# A minibinder against a DUF4440 domain protein

The target was a DUF4440 domain-containing protein from Alphaproteobacteria, possibly represented here by a single domain. Its site combined helices, strands and loops rich in methionine and aromatic residues.

Target sequence: MTTKREILDLERKFWTTMAGGEHQQSAGLLTSKAAMTGPMGTHTFSPSEYIKMSEGSSFSIENWAMSEEDVFFPTPDSAVCIYRVKQSVKNGGKTEKMDTMDTSVWVRDGDGWKCALHTEMPNQTH

Starting 73-residue binder: SSDYVTLQMFIRYGGALYFLNLPVPADASREEVERAAEEFIRRIYERFGGSYPESLLDEVARKIRERVRRYLR

Co-folded model of the target and the binder:
């Protein structure tokens, strides 16, 4: 039986590996076809495409913190993870802040779980 | 539609990955493509100013202009 904590640990692993620049590890948590949806557009990609898109960014994660987390299982083989995340993004010598509400959909893949979809929406407080 | 070319681009910004799709008519002139790009940029600032960091929107604009220049070469 997979628990809420196990799904949250996977979500935090994704953030930890993104922040560490470990893009092969992050991509290893994705389904073979994964999607990213945001208010400016949507796209599907493979893990190898994810790695290529992640290389060379000048906007790196300095810090991140999750809150308001919840996980539920609409079916035994699917999990929805929702949370608020605050991050500091380094841009040259400056730090920028972001505050978003995020959702990930994880699907069972053999003995484990892979992320099929991630969305984010900015919190309206700016 | 089959009459459009979609100019695609992405931005990695911290933990976020943003995708943008700019459709342009397949037979559009250079001037028409440039005008569509600037209108798309204007709409992004209008919709997302105050919601996203200005440095992100500036990078979006830069990426759109870069992508359009590649298309028009």
């Amino acid at each position: 039986m997979t628990t809420k904590r196990e799904i949250l640990d996977l979500e935090r692993k994704f953030w930890t590996t993104m922040a560490g620049g470990e893009h092969q590890q992050s991509a290893g948590l994705l389904t073979s076809k994964a999607a990213m949806t945001g208010p400016m557009g949507t796209h599907t990609f493979s893990p190898s495409e994810y790695i290529k898109m992640s290389e060379g960014s000048s906007f790196s994660i300095e810090n991140w913190a999750m809150s308001e987390e919840d996980v539920f299982f609409p079916t035994p083989d699917s999990a929805v993870c929702i949370y608020r995340v605050k991050q500091s993004v380094k841009n040259g010598g400056k730090t920028e802040k972001m505050d978003t509400m995020d959702t990930s959909v994880w699907v069972r893949d053999g003995d484990g779980w892979k992320c099929a979809l991630h969305t984010e929406m900015p919190n309206q407080t700016h | 539609s089959s009459d459009y070319v979609t100019l695609q681009m992405f931005i990695r910004y911290g933990g976020a990955l943003y995708f943008l799709n700019l459709p342009v008519p397949a037979d559009a002139s250079r001037e028409e493509v440039e005008r569509a790009a600037e209108e798309f940029i204007r709409r992004i600032y209008e919709r997302f100013g105050g919601s996203y960091p200005e440095s992100l929107l500036d990078e979006v604009a830069r990426k759109i202009r870069e992508r359009v220049r590649r298309y028009l070469r």

All structures, and every verdict on binding, came from computation rather than measurement. Each mutant was made from the best binder so far, called the template, and compared with it.

## The binder's strands and the loop between its helices

Put simply, Ser51 to Gln was predicted to leave the binder sticking about as tightly as before. Either side chain rested against the target's Pro122, so the longer amide apparently added little in this loop. The template stayed.

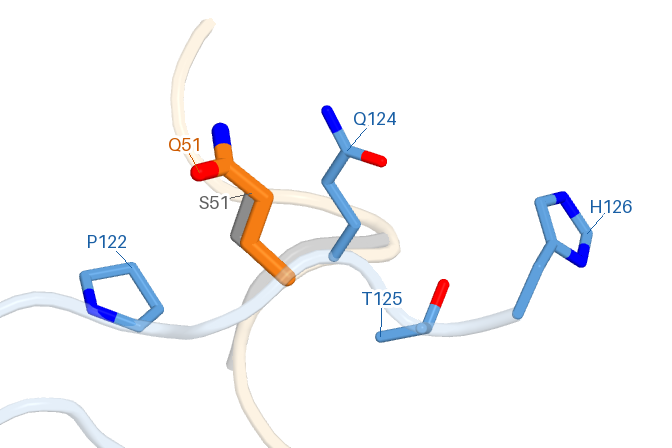
Ser51 to Gln near target Pro122, Gln124, Thr125 and His126, with the old side chain gray, the new one orange and target residues blue. The close-ups each come from a single predicted structure, whose polar contacts are dashed; only those that persist from model to model count as bonds in the text.

For Phe10 to Tyr together with Leu56 to Val, predicted binding worsened. The first-strand ring still met the target's Met53, and neither residue at helix position 56 touched the target steadily. The binder's Arg12 lost its hydrogen bonds to target Tyr50 and Ser54, but neither mutation could be singled out as the cause.

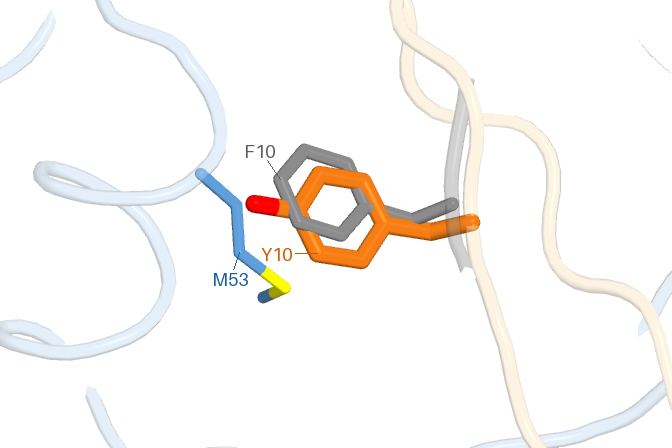
Phe10 to Tyr beside target Met53.

Phe19 to Leu was flagged for a large predicted affinity loss. From the second strand, Phe19 had packed among the target's Met36, His43, Phe45 and Met53, while its backbone hydrogen-bonded to Gly41. The mutant could not be placed reliably, suggesting that a smaller greasy side chain was no substitute for the ring.

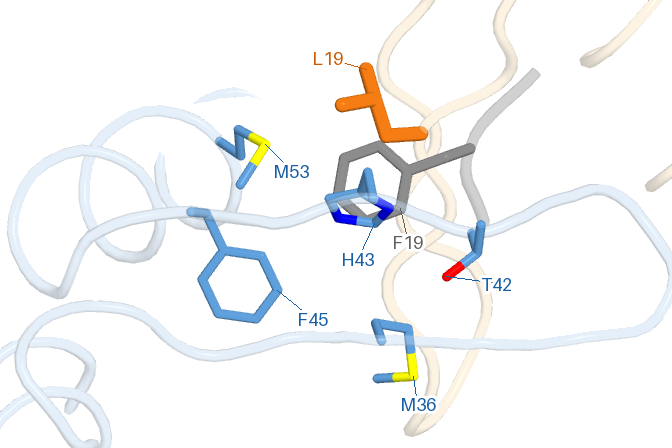
Phe19 to Leu among target Met36, Thr42, His43, Phe45 and Met53.

Pro53 to Ile was expected to make binding weaker. This loop position traded the target's Met98 for Glu96, and the binder's neighboring Tyr52 lost both its Met98 contact and its hydrogen bond to target Glu120. Proline's rigidity may have held the loop in place.

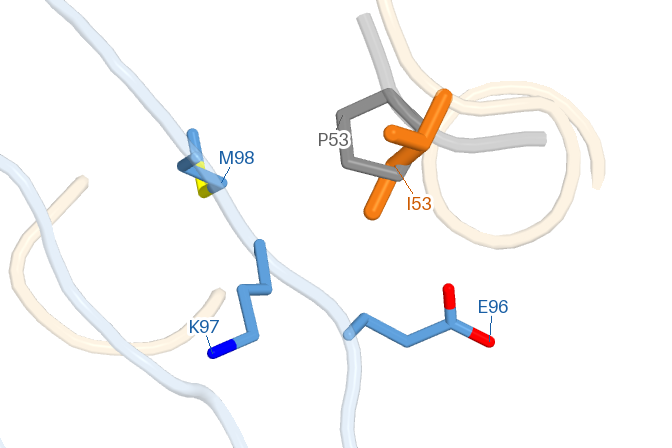
Pro53 to Ile near target Glu96, Lys97 and Met98.

In the Phe48 to Ser mutant, the modelled association was weaker than in the template. Phe48 had reached from the first helix to the target's Pro39 and Met40. Small, polar serine made no lasting contact, probably leaving that hydrophobic patch less covered.

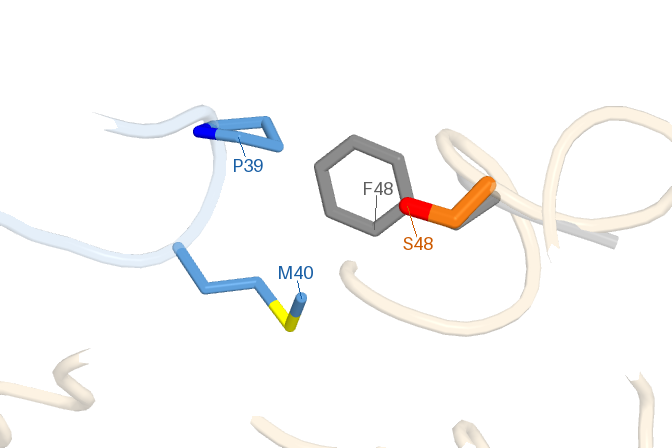
Phe48 to Ser facing target Pro39 and Met40.

With Tyr13 to Arg and Phe19 to His combined, predicted affinity decreased sharply. No dependable complex emerged. Tyr13 had lain against the target's Phe59, Val89 and Met98, so both mutations put more polar groups into largely hydrophobic surroundings, though their effects could not be separated.

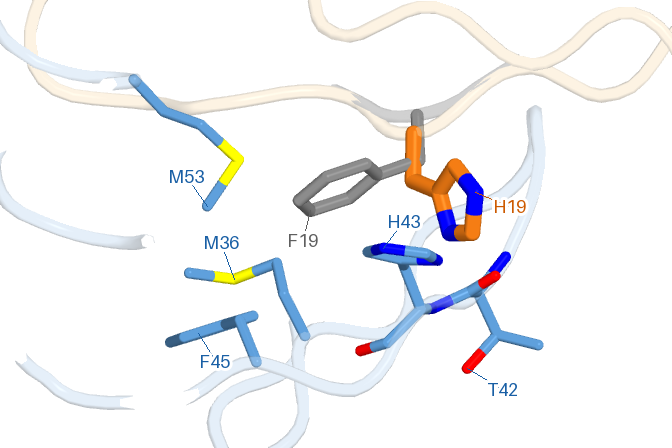
Phe19 to His, laid onto the earlier design's pose, with target Met36, Thr42, His43, Phe45 and Met53.

## The second strand and its surroundings

Tyr18 to Leu made the binder stick more tightly, according to the prediction. Tyrosine had packed against the target's Met40 and Glu120 and hydrogen-bonded to the latter, whereas leucine only grazed them. However, the binder's Leu17 gained contacts with target Met36 and Phe45, so shedding bulk may have let the strand settle better. This mutant became the template.

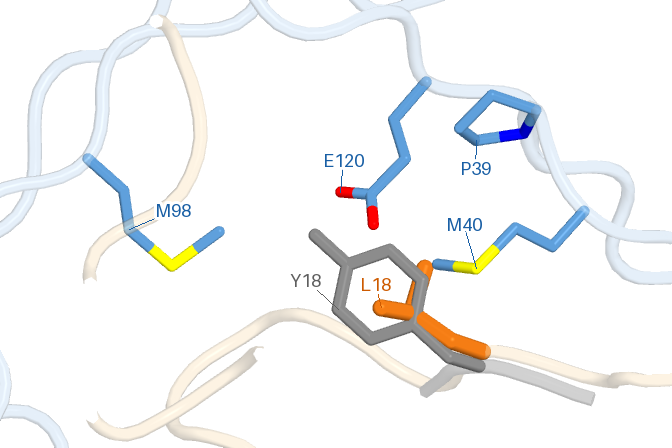
Tyr18 to Leu near target Pro39, Met40, Met98 and Glu120.

The computed consequence of Leu17 to Phe was poorer binding. The ring kept the target's Met36, Tyr50 and Met53 but lost Phe45, and the binder's Arg12 lost its hydrogen bond to Tyr50. Leucine's smaller, branched shape seemed to fit this space better.

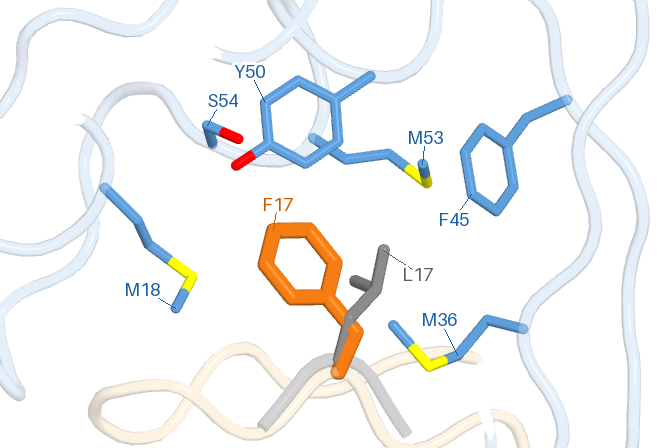
Leu17 to Phe among target Met18, Met36, Phe45, Tyr50, Met53 and Ser54.

Leu17 to Phe paired with Phe19 to Arg raised a flag for a severe predicted affinity loss. No credible binding arrangement was found. The result was worse than with Phe17 alone, plausibly because a charge now faced the target's hydrophobic pocket around Met36 and Phe45.

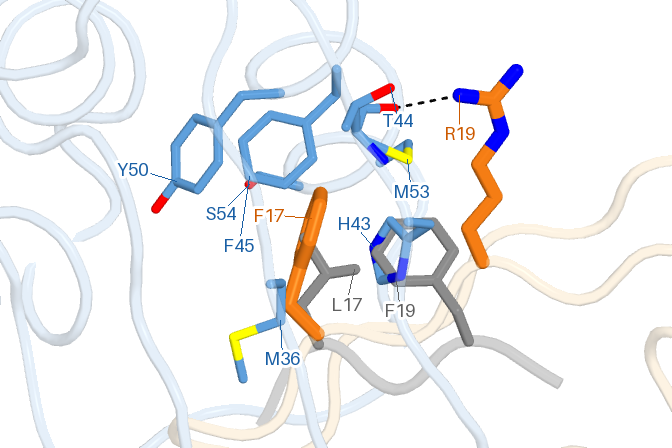
Leu17 to Phe and Phe19 to Arg with target Met36, His43, Thr44, Phe45, Tyr50, Met53 and Ser54.

On the prediction, Tyr52 to Asp would make binding far weaker. This loop tyrosine had covered the target's Pro39, Met40, Met98 and Pro122, and the mutant's position on the target was uncertain. A short carboxylate was unlikely to suit that nonpolar surface, especially near the target's acidic Glu120.

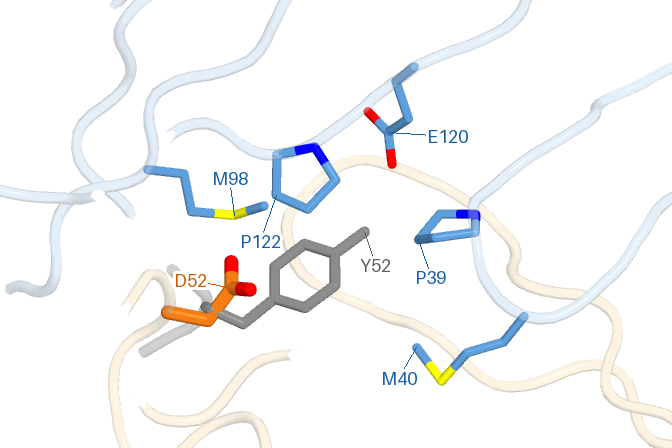
Tyr52 to Asp, laid onto the earlier design's pose, with target Pro39, Met40, Met98, Glu120 and Pro122.

In the Leu20 to Ile mutant, the computed association was stronger than in the template. Both isomers touched the target's Met40, but the binder's Asn21 now formed a backbone hydrogen bond with it, and Phe19 also reached target Thr42. Isoleucine, branched close to the backbone, favors strands and may have helped extend the pairing between the chains. It was carried forward alongside Leu18.

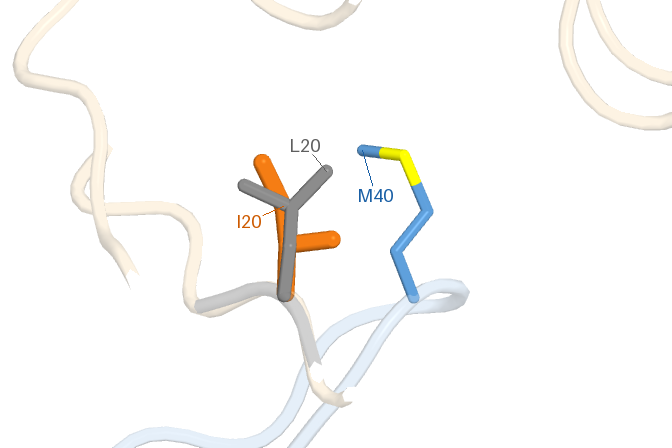
Leu20 to Ile beside target Met40.

## The helices and the strands beside them

The predicted affinity of the Ser55 to His, Leu56 to Val double mutant fell steeply. In the template, these second-helix residues touched the target's Glu96 and Met98, respectively, but the mutant gave no trustworthy complex. Histidine's bulk or valine's poor fit to helices could have been responsible. Both mutants containing Val56 fared badly, but neither tested it alone.

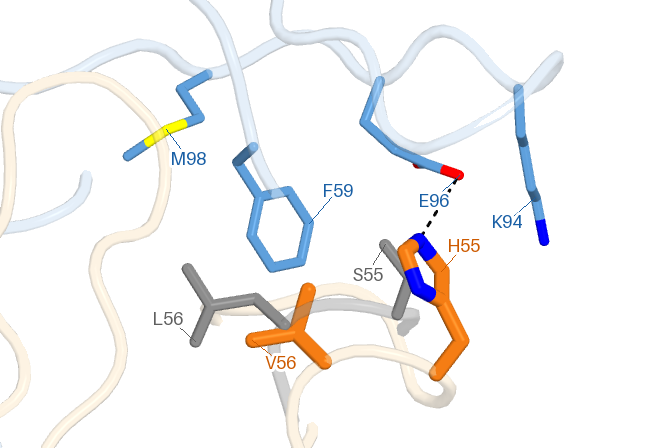
Ser55 to His and Leu56 to Val near target Phe59, Lys94, Glu96 and Met98.

Phe19 to Leu, repeated on the current template, was predicted to loosen the binder's grip greatly. Leucine kept only the target's His43, and the backbone hydrogen bonds from binder positions 19 and 21 to target Gly41 and Met40 disappeared. The ring apparently both filled the pocket and held the strand against its partner.

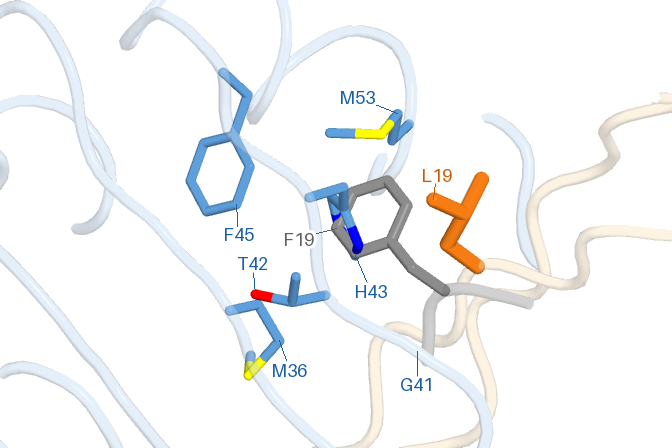
Phe19 to Leu with target Met36, Gly41, Thr42, His43, Phe45 and Met53.

For Ala16 to Leu with Ile44 to Thr, predicted binding held roughly steady. Leu16, on the second strand, packed against the target's Met98 and Glu120, which alanine had only brushed, while Thr44 in the first helix kept target Met40. The binder's Leu18 and Phe19 lost target Glu120 and Thr42, respectively, so gains and losses may have cancelled. The template was retained.

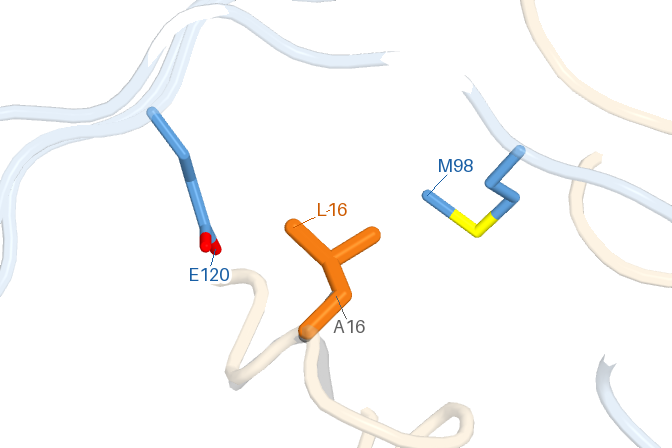
Ala16 to Leu beside target Met98 and Glu120.

Phe19 to Asn with Leu56 to Met was flagged for a major drop in predicted affinity. Met56 preserved the contact with the target's Met98, but Asn19 touched only His43, and the backbone bonds to target Gly41 and Met40 were lost. The resemblance to Leu19 pointed to the missing ring, although this pair did not isolate it.

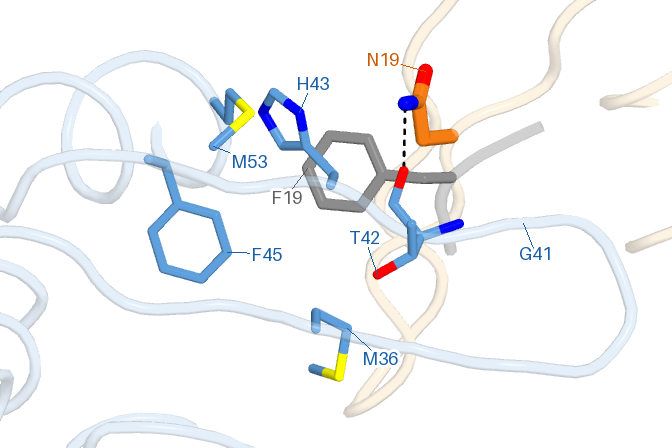
Phe19 to Asn with target Met36, Gly41, Thr42, His43, Phe45 and Met53.

Phe19 to Arg by itself was expected to make binding much weaker. The mutant found no convincing placement on the target. Like the other replacements here, arginine lacked the large nonpolar ring, and its charge was probably costly to bury.

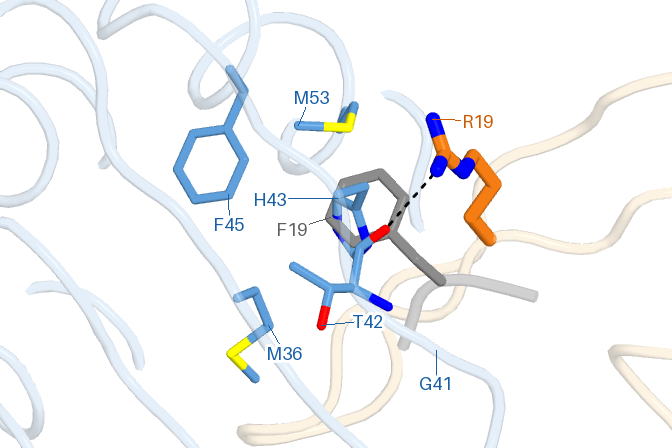
Phe19 to Arg with target Met36, Gly41, Thr42, His43, Phe45 and Met53.

With Phe10 to Tyr and Ile44 to Met, the modelled association was stronger than in the template. Positions 10 and 44 kept their respective target partners, Met53 and Met40, while the binder's Phe40 gained target Met40 and its Arg12 packed against target Tyr50 again. Flexible methionine may have eased the helix's fit, but neither mutation was tested alone, and Tyr10 had also appeared in a poorer mutant. Both were kept.

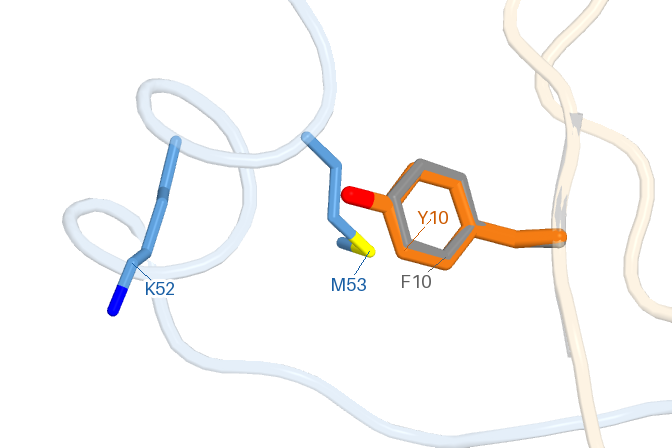
Phe10 to Tyr near target Lys52 and Met53.

## The whole interface

That mutant was the best overall. Carrying Tyr10, Leu18, Ile20 and Met44, it had a confidently modelled interface and was predicted to bind far better than the starting design.

Final binder: SSDYVTLQMYIRYGGALLFINLPVPADASREEVERAAEEFIRRMYERFGGSYPESLLDEVARKIRERVRRYLR

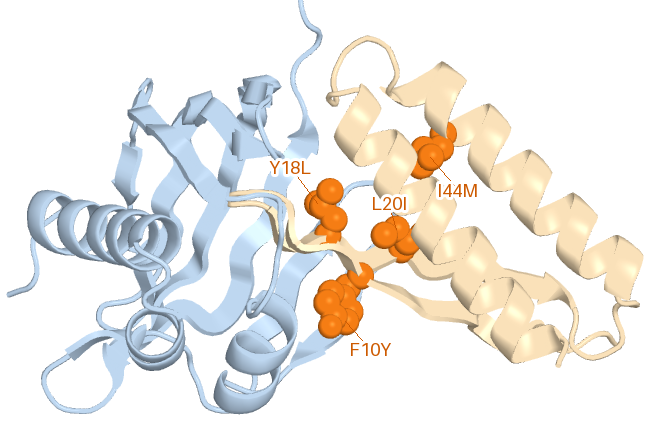
The final complex, with the target pale blue, the binder pale orange and side chains differing from the start as orange spheres.

The predictions favored a binder strand paired with the target's Met40 and Gly41 and anchored by Phe19 in the pocket of target Met36, His43, Phe45 and Met53. Along that strand they preferred compact aliphatic residues: leucine over aromatics at 17 and 18, and isoleucine at 20. The target's Pro39, Met40, Met98 and Pro122 called for broad hydrophobic cover, supplied by the binder's Phe48 and Tyr52 with help from Pro53 and Met44. The best design also kept Arg12 hydrogen-bonded to target Tyr50 and Ser54, and Tyr13 against target Phe59, Val89 and Met98, though neither was changed alone.

Binder position 51 tolerated glutamine. The predictions argued against every tested replacement of Phe19, against small polar or acidic residues at 48 and 52, against isoleucine in place of Pro53 and, less certainly, against valine at 56.